Side-chain replacements in a minibinder against a Corynebacterium killer protein

The target was the plasmid maintenance system killer protein of Corynebacterium, or possibly one domain of it. Its site was largely helical, combining basic and nonpolar side chains with a neighbouring stretch of isoleucine and prolines.

Target sequence: MEFRRNSLRRFHTNGVPPKYIPPELRAAARRKLVMIARATNINDLRIPPANHLERLSGNLDGYYSIRVNAQWRIIFIWTEKGAVDVEFTDYHH

Starting minibinder, 93 residues: SEEEEIREIREHIEMLFKDFREYAKKLSPEQIKKAFKRAEKYMPKEDVERVKRALASGKFTLKEYDLLFKLMNYVLDEMEAILDEIKRRRRRQ

In silico complex, binder last:
């Protein structure tokens, strides 16, 4: 699993929270990162339904997203070797 | 190796149980029961029963660890949804 920025990689690996992730979301965000890291195919992420797994379009064509809450999402490209370019974002579609 | 994968998934499961204990402090027993009932519906009944048997016996293979990991993620999602509803009610007051 490959991350867009090193602070997010450290968060997933060591639990060191990046400043840009709101404190109240850090536990849920890390849990979702682990879920993505353990998925063996993209359809594993359709469950639980609250993930709202979505294939993105436009300038994010080729990305998927899952929701952390109503405002924040994790986006990534899904490859044969798993998720790459993983990022936590305040995403509005 | 399978031994390495079991160690890794057990570490992830321990992380989920820590989160569960924290969320459970903020919820009633009935709300926790509701979260489990909702989460169990995301899995085949056979898989839920397999996890329950493993918990009762204390005997886990990698398969039961993987099923427990999935179940706990679904439970935590449902607990977060309940907590979010509680927070929204408080803001309206």
């Amino acid at each position: 699993m490959e991350f867009r920025r090193n602070s997010l990689r450290r968060f997933h690996t060591n639990g060191v929270p990046p400043k840009y992730i709101p404190p109240e979301l850090r536990a849920a965000a890390r849990r979702k990162l682990v879920m993505i890291a353990r998925a063996t195919n993209i359809n594993d992420l359709r469950i639980p339904p609250a993930n709202h797994l979505e294939r993105l379009s436009g300038n994010l064509d080729g990305y998927y997203s899952i929701r952390v809450n109503a405002q924040w999402r994790i986006i990534f490209i899904w490859t044969e070797k798993g998720a790459v370019d993983v990022e936590f974002t305040d995403y509005h579609h | 190796s399978e031994e390495e994968e079991i160690r890794e998934i057990r570490e992830h499961i321990e992380m989920l149980f820590k989160d569960f204990r924290e969320y459970a402090k903020k919820l009633s027993p009935e709300q926790i029961k509701k979260a489990f009932k909702r989460a169990e519906k995301y899995m085949p009944k056979e898989d839920v029963e397999r996890v329950k048997r493993a918990l009762a016996s204390g005997k886990f293979t990698l398969k039961e660890y993987d099923l427990l990991f999935k179940l706990m993620n679904y439970v935590l999602d449902e607990m977060e949804a309940i907590l979010d509803e509680i927070k929204r009610r408080r803001r309206r007051q």

Binder helices 1 and 4 faced target Arg31, Val34, Met35 and Arg38, while helices 2 and 4 met target Ile47, Pro48 and Pro49. Each trial modified the running best, initially the starting design, and was compared with it. All structures and binding outcomes came from prediction, and none was measured.

Trial 1, Y42H, was predicted to bind worse. On binder helix 2, Tyr42 had lain against target Ile47, Pro48 and Pro49, whereas histidine reached only Pro49. The smaller, more polar ring probably covered this nonpolar patch less well.

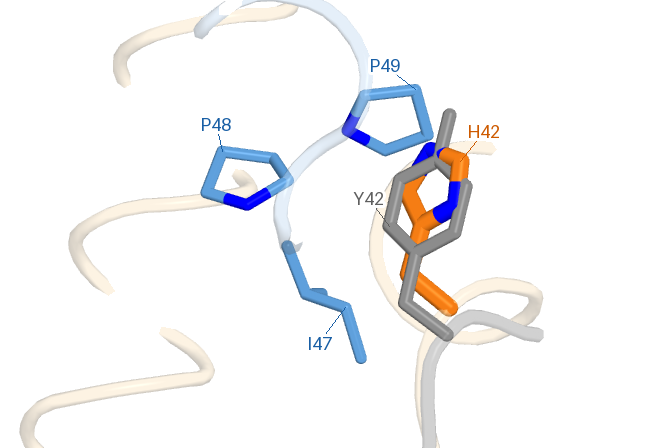
Y42H beside target Ile47, Pro48 and Pro49, with the old side chain gray, the new one orange and target residues blue. Each close-up shows one of several predicted models, with close polar atoms joined by dashes; only those that persist from model to model count as bonds in the text.

In trial 2, Y74W on helix 4 lowered computed binding. Tryptophan touched target Ile47 and Pro48 just as tyrosine had, so its extra bulk brought no new partner and may have been harder to accommodate against this loop.

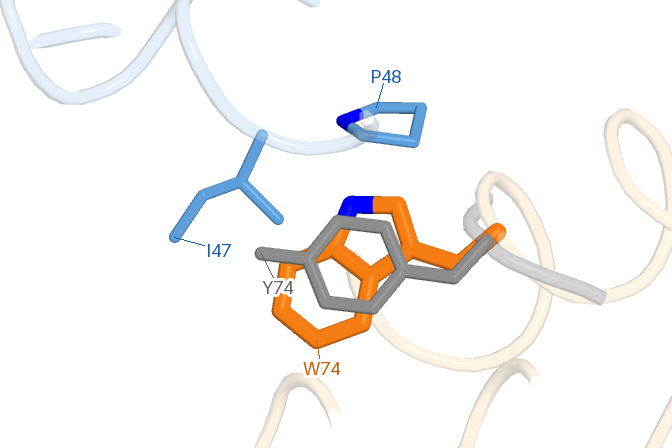
Y74W beside target Ile47 and Pro48.

Trial 3 combined H12F, Y42K, N73Y and Y74K and was far inferior by the score. The binder could no longer be placed reliably. Lysines had replaced both tyrosines facing target Ile47 and Pro48, and binder Asn73 had previously made a backbone hydrogen bond with target Arg31. Added positive charge may have suited this basic site poorly, but no replacement could be blamed individually.

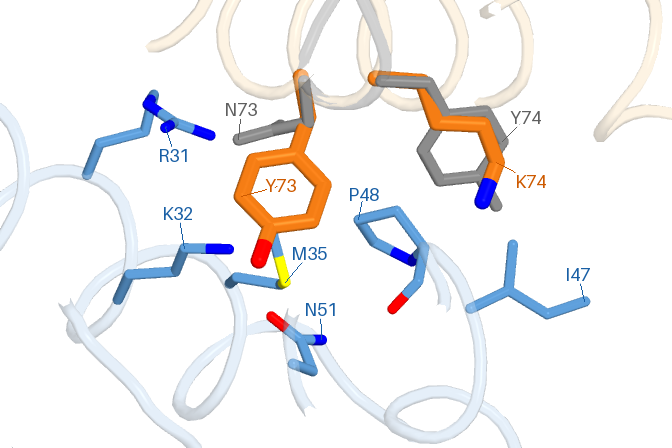
N73Y and Y74K laid onto the earlier pose, near target Arg31, Met35, Ile47 and Pro48.

Trial 4 introduced H12Y, Y42H, Y74L and E80D, which together were predicted to stabilize the complex. On helix 1, Tyr12 kept histidine's contact with target Val34 and also reached Arg38, while binder Leu74 preserved the contacts with target Ile47 and Pro48. Binder His42 again met only target Pro49. Target Arg31 gained a contact with binder Met15, but lost its hydrogen bond with Asn73 and its salt bridge with the shortened residue 80. Since Y42H alone had been unfavourable, the other replacements presumably offset it. All four were carried forward in the new running best.

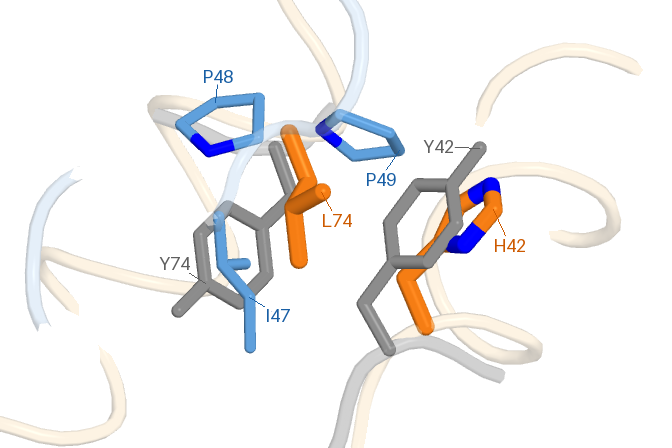
Y42H and Y74L beside target Ile47, Pro48 and Pro49.

With Y23E, F69Y, N73D and L76M, the design in trial 5 was far less likely to bind, by the model. No dependable arrangement of the complex emerged. Binder Phe69 had rested against target Val34, Met35 and Arg38, and binder Asn73 against Met35, while binder Leu76 and, marginally, Tyr23 had met target Arg31. Greater polarity near the target methionine was one possible cause.

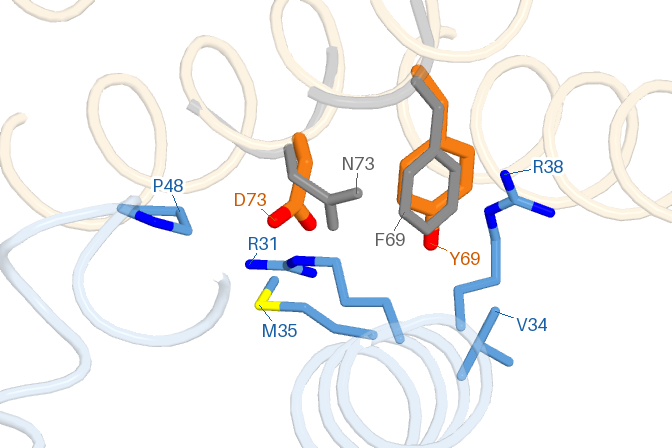
F69Y and N73D laid onto the earlier pose, near target Arg31, Val34, Met35 and Arg38.

Trial 6, D19F on helix 1, was predicted to bind much worse. Binder Asp19 had formed a salt bridge with target Arg31. Phenylalanine touched target Ala27 and Arg31 but offered no opposing charge, and binder Met15 lost contact with that arginine. Nonpolar contact was apparently a poor substitute for the charge pair.

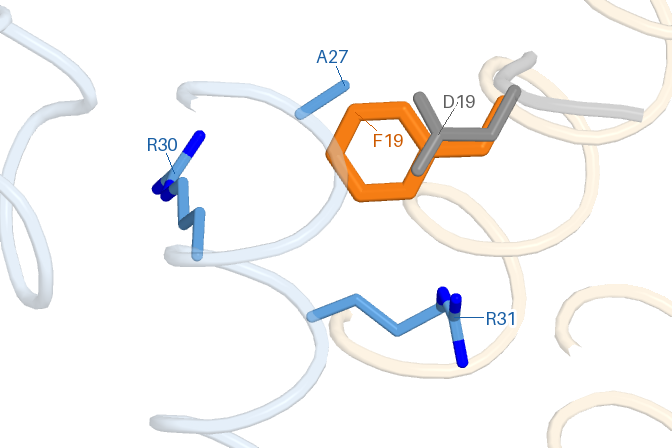
D19F beside target Ala27, Arg30 and Arg31.

In trial 7, L74W sent computed binding sharply down. Contact with target Ile47 and Pro48 persisted, while target Arg31 gained a salt bridge with binder Asp80 and lost its contact with Met15. Together with trial 2, this suggested that tryptophan fitted poorly against the loop, even though it reached the same residues.

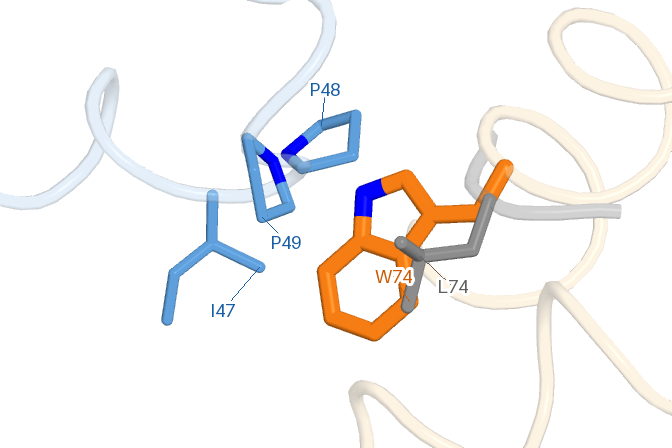
L74W beside target Ile47, Pro48 and Pro49.

Trial 8, Y12V, left computed binding essentially unchanged, and the running best kept Tyr12. Valine held the contact with target Val34 but did not reach Arg38. A small nonpolar side chain thus seemed sufficient here, and tyrosine's additional contact of little consequence.

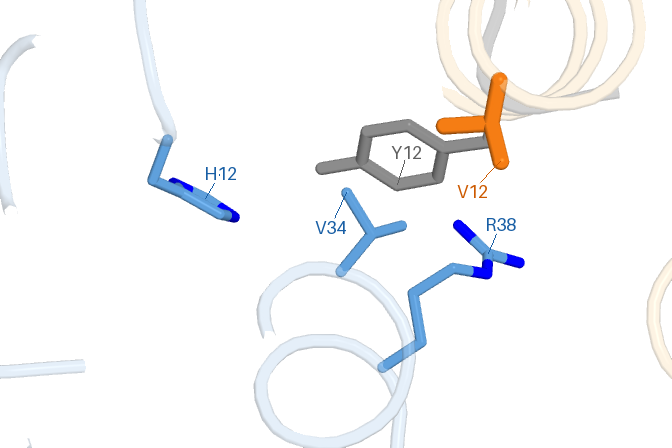
Binder Y12V beside target His12, Val34 and Arg38.

Trial 9 brought together Y12F, E14D, D19F and K34E and was predicted to destabilize the complex greatly. Binder Phe12 retained contact with target Val34 and Arg38, and binder positions 14 and 34 had no lasting target contact before or after. Binder Phe19 traded the salt bridge with target Arg31 for contact with Ala27. Elsewhere, binder Asn73 regained its hydrogen bond and Met15 parted from target Val34. Given trial 6, D19F was the likeliest cause.

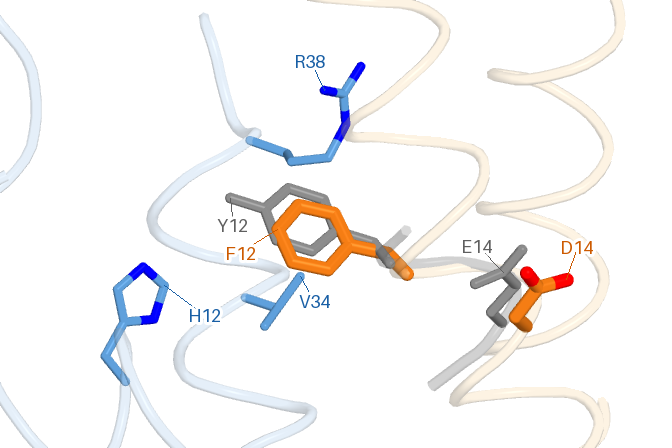
Binder Y12F and E14D, with target His12, Val34 and Arg38.

The set in trial 10, Y12F, D66E, F69L and L74V, was inferior by the score. Binder Phe12 met target His12 and Val34 but not Arg38. On helix 4, Glu66 maintained aspartate's salt bridge with target Arg38, which also paired with binder Glu5. However, the smaller Leu69 and Val74 lost target Met35 and Ile47, respectively, so reduced nonpolar coverage may have outweighed the added pairing.

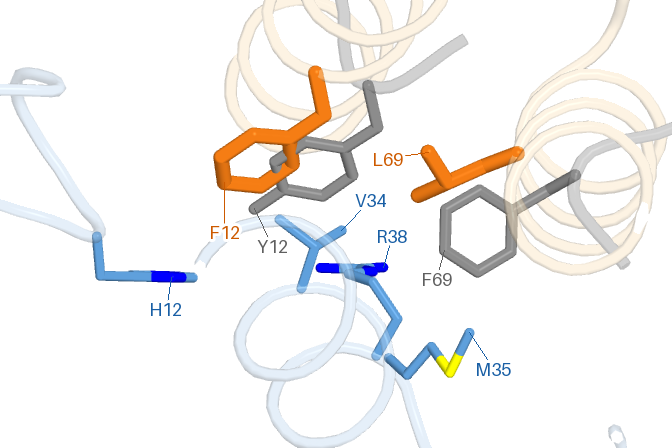
Binder F69L and Y12F beside target His12, Val34, Met35 and Arg38.

Trial 11, L74F, was predicted to bind far worse. The ring still met target Ile47 and Pro48, but binder Met15 lost target Arg31 and Val34, while binder Asn73 and Asp80 engaged Arg31. A rigid aromatic group in place of leucine may have shifted how the binder sat across the site.

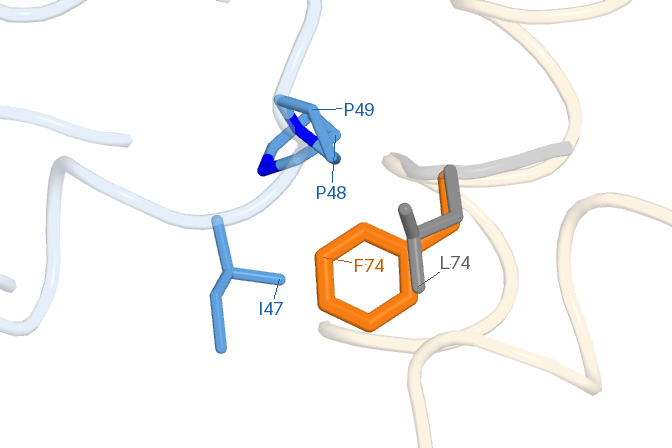
L74F beside target Ile47, Pro48 and Pro49.

In trial 12, H42R made the design much less likely to bind, by the model. Both side chains touched target Pro49, so the contacts did not explain the result. A long, positively charged residue may simply have been ill suited to this nonpolar edge of a basic site.

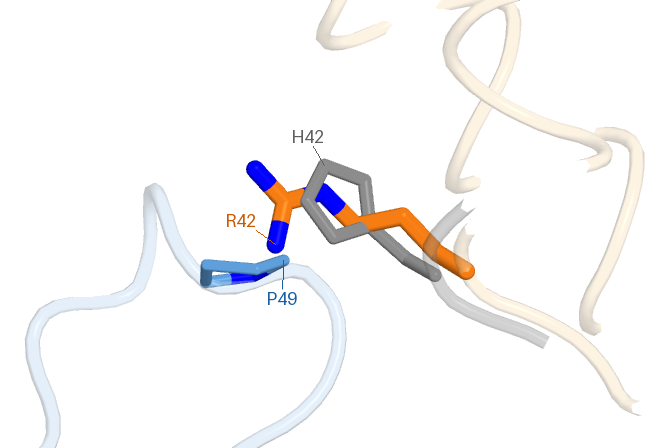
H42R beside target Pro49.

Trial 13 combined Y12F, F69M, L74F and D77E, and computed binding fell steeply. On helix 4, Glu77 kept aspartate's salt bridges with target Arg31 and Lys32 and reached Met35, which binder residue 69 no longer touched. Binder Glu5, His42 and Asp80 also gained interactions. On helix 1, however, Ile9 and Phe12 lost target Arg38, and Met15 lost target Arg31 and Val34. L74F, strongly unfavourable alone, could have accounted for the outcome.

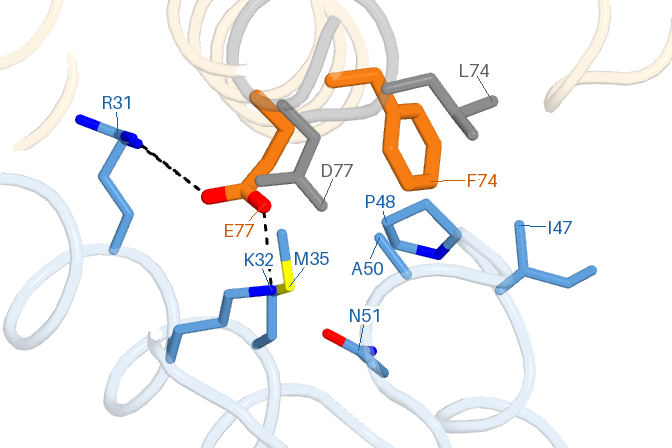
D77E and L74F near target Arg31, Lys32, Met35, Ile47 and Pro48.

Trial 14, D66Q, was predicted to destabilize the complex severely. Binder Asp66 had formed a salt bridge with target Arg38, whereas neutral glutamine found no consistent partner. Binder Glu5 paired with the arginine instead, apparently without compensating, which suggested that the placement of the negative charge mattered.

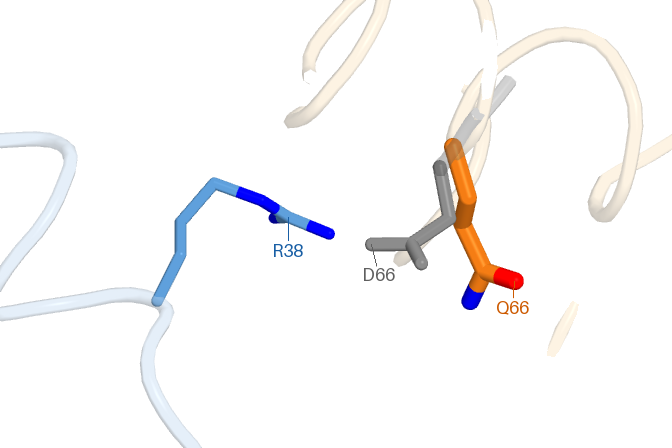
D66Q beside target Arg38.

Trial 15 made the replacements D19F, R21K, L74I and A81K and was far inferior by the score. The binder adopted a different pose, in which residue 19 had lost its salt bridge with target Arg31 and only grazed Arg38, and Ile74 had left the target loop. Binder positions 21 and 81 made no sustained contact in either pose. With D19F present, isoleucine could not be judged separately.

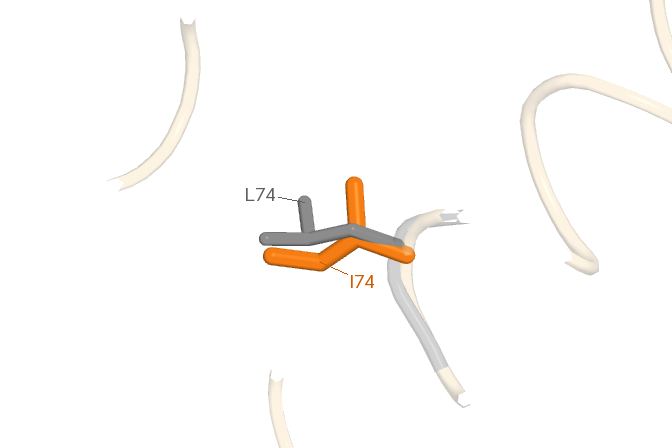
L74I with the old binder laid onto the new pose, where no target residue was close enough to draw.

In trial 16, D77Y was predicted to bind much worse. Tyrosine preserved the contact with target Pro48 but gave up aspartate's salt bridges with Arg31 and Lys32. These adjacent basic residues seemed to favour a negative partner over a larger contact surface.

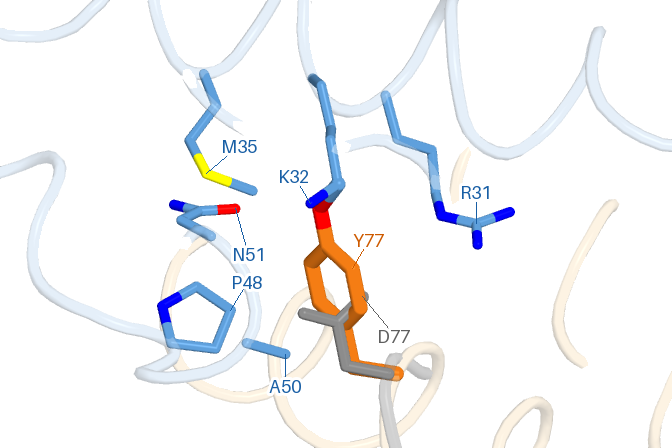
D77Y near target Arg31, Lys32, Met35 and Pro48.

Trial 17, Y23E on helix 1, was predicted to bind better. Tyrosine had only brushed target Arg31, whereas glutamate formed a salt bridge with it. Binder Asp80 also paired with that arginine, while Asp77 released it and remained paired with target Lys32. Better charge complementarity was the probable reason. The replacement, whose effect could not be separated from its companions in trial 5, was carried into the running best.

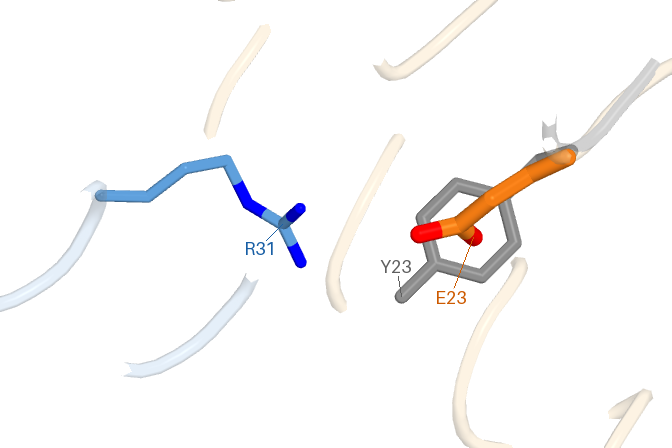
Y23E beside target Arg31.

Trial 18 combined I9E, L16Q, D66V and L74V, and computed binding went down. Binder Glu9 turned a nonpolar contact with target Arg38 into a salt bridge, but Val66 forfeited the existing one. Binder Gln16 and Met15 lost target Arg31, and Val74 lost target Ile47, although binder Asn73 reached target Pro48. As in trial 14, an acid elsewhere may not have made up for binder Asp66, though the nonpolar losses could also have contributed.

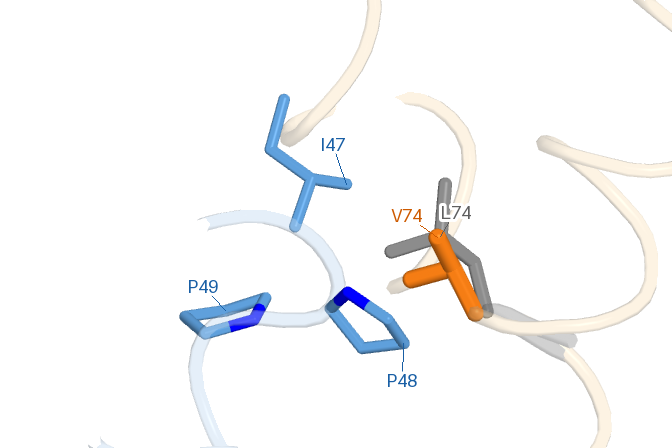
L74V beside target Ile47, Pro48 and Pro49.

The best design overall came from trial 17. It carried H12Y, Y23E, Y42H, Y74L and E80D, had a confidently modelled interface, and was predicted to bind better than the starting design.

Final sequence: SEEEEIREIREYIEMLFKDFREEAKKLSPEQIKKAFKRAEKHMPKEDVERVKRALASGKFTLKEYDLLFKLMNLVLDEMDAILDEIKRRRRRQ

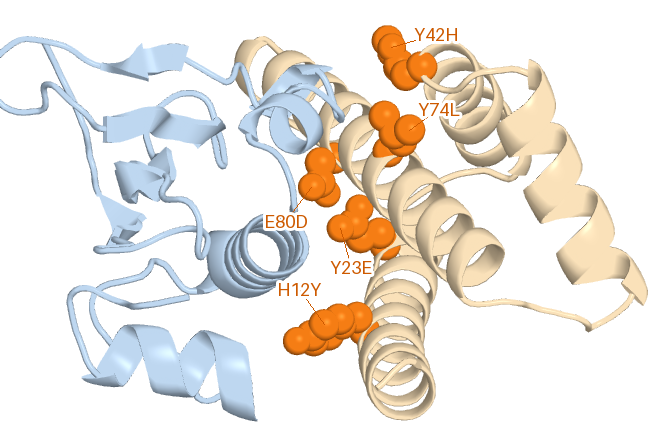
The whole final complex, with the target pale blue, the binder pale orange and side chains that differ from the start as orange spheres.

Taken together, the predictions favoured well-placed acids opposite the target's basic residues: binder Asp19, Glu23 and Asp80 around target Arg31, binder Asp77 at target Lys32, and binder Asp66 at target Arg38. Single replacements supported positions 19, 23, 66 and 77, while the contribution of position 80 was never isolated.

Alongside these charges, the predictions favoured nonpolar coverage of the right size. Binder Met15 and Phe69 covered the region around target Val34 and Met35, with binder Ile9, Leu16 and Leu76 against the arginines, although none of these was varied alone. Binder position 12 accepted tyrosine or valine. At the target's isoleucine and prolines, leucine was the best-supported choice for binder position 74. At position 42, single replacements placed tyrosine above histidine and histidine well above arginine, even though histidine remained in the final design. The changes to avoid, by the model, were removing the charge at binder positions 19, 66 or 77, placing phenylalanine or tryptophan at 74, and introducing arginine at 42.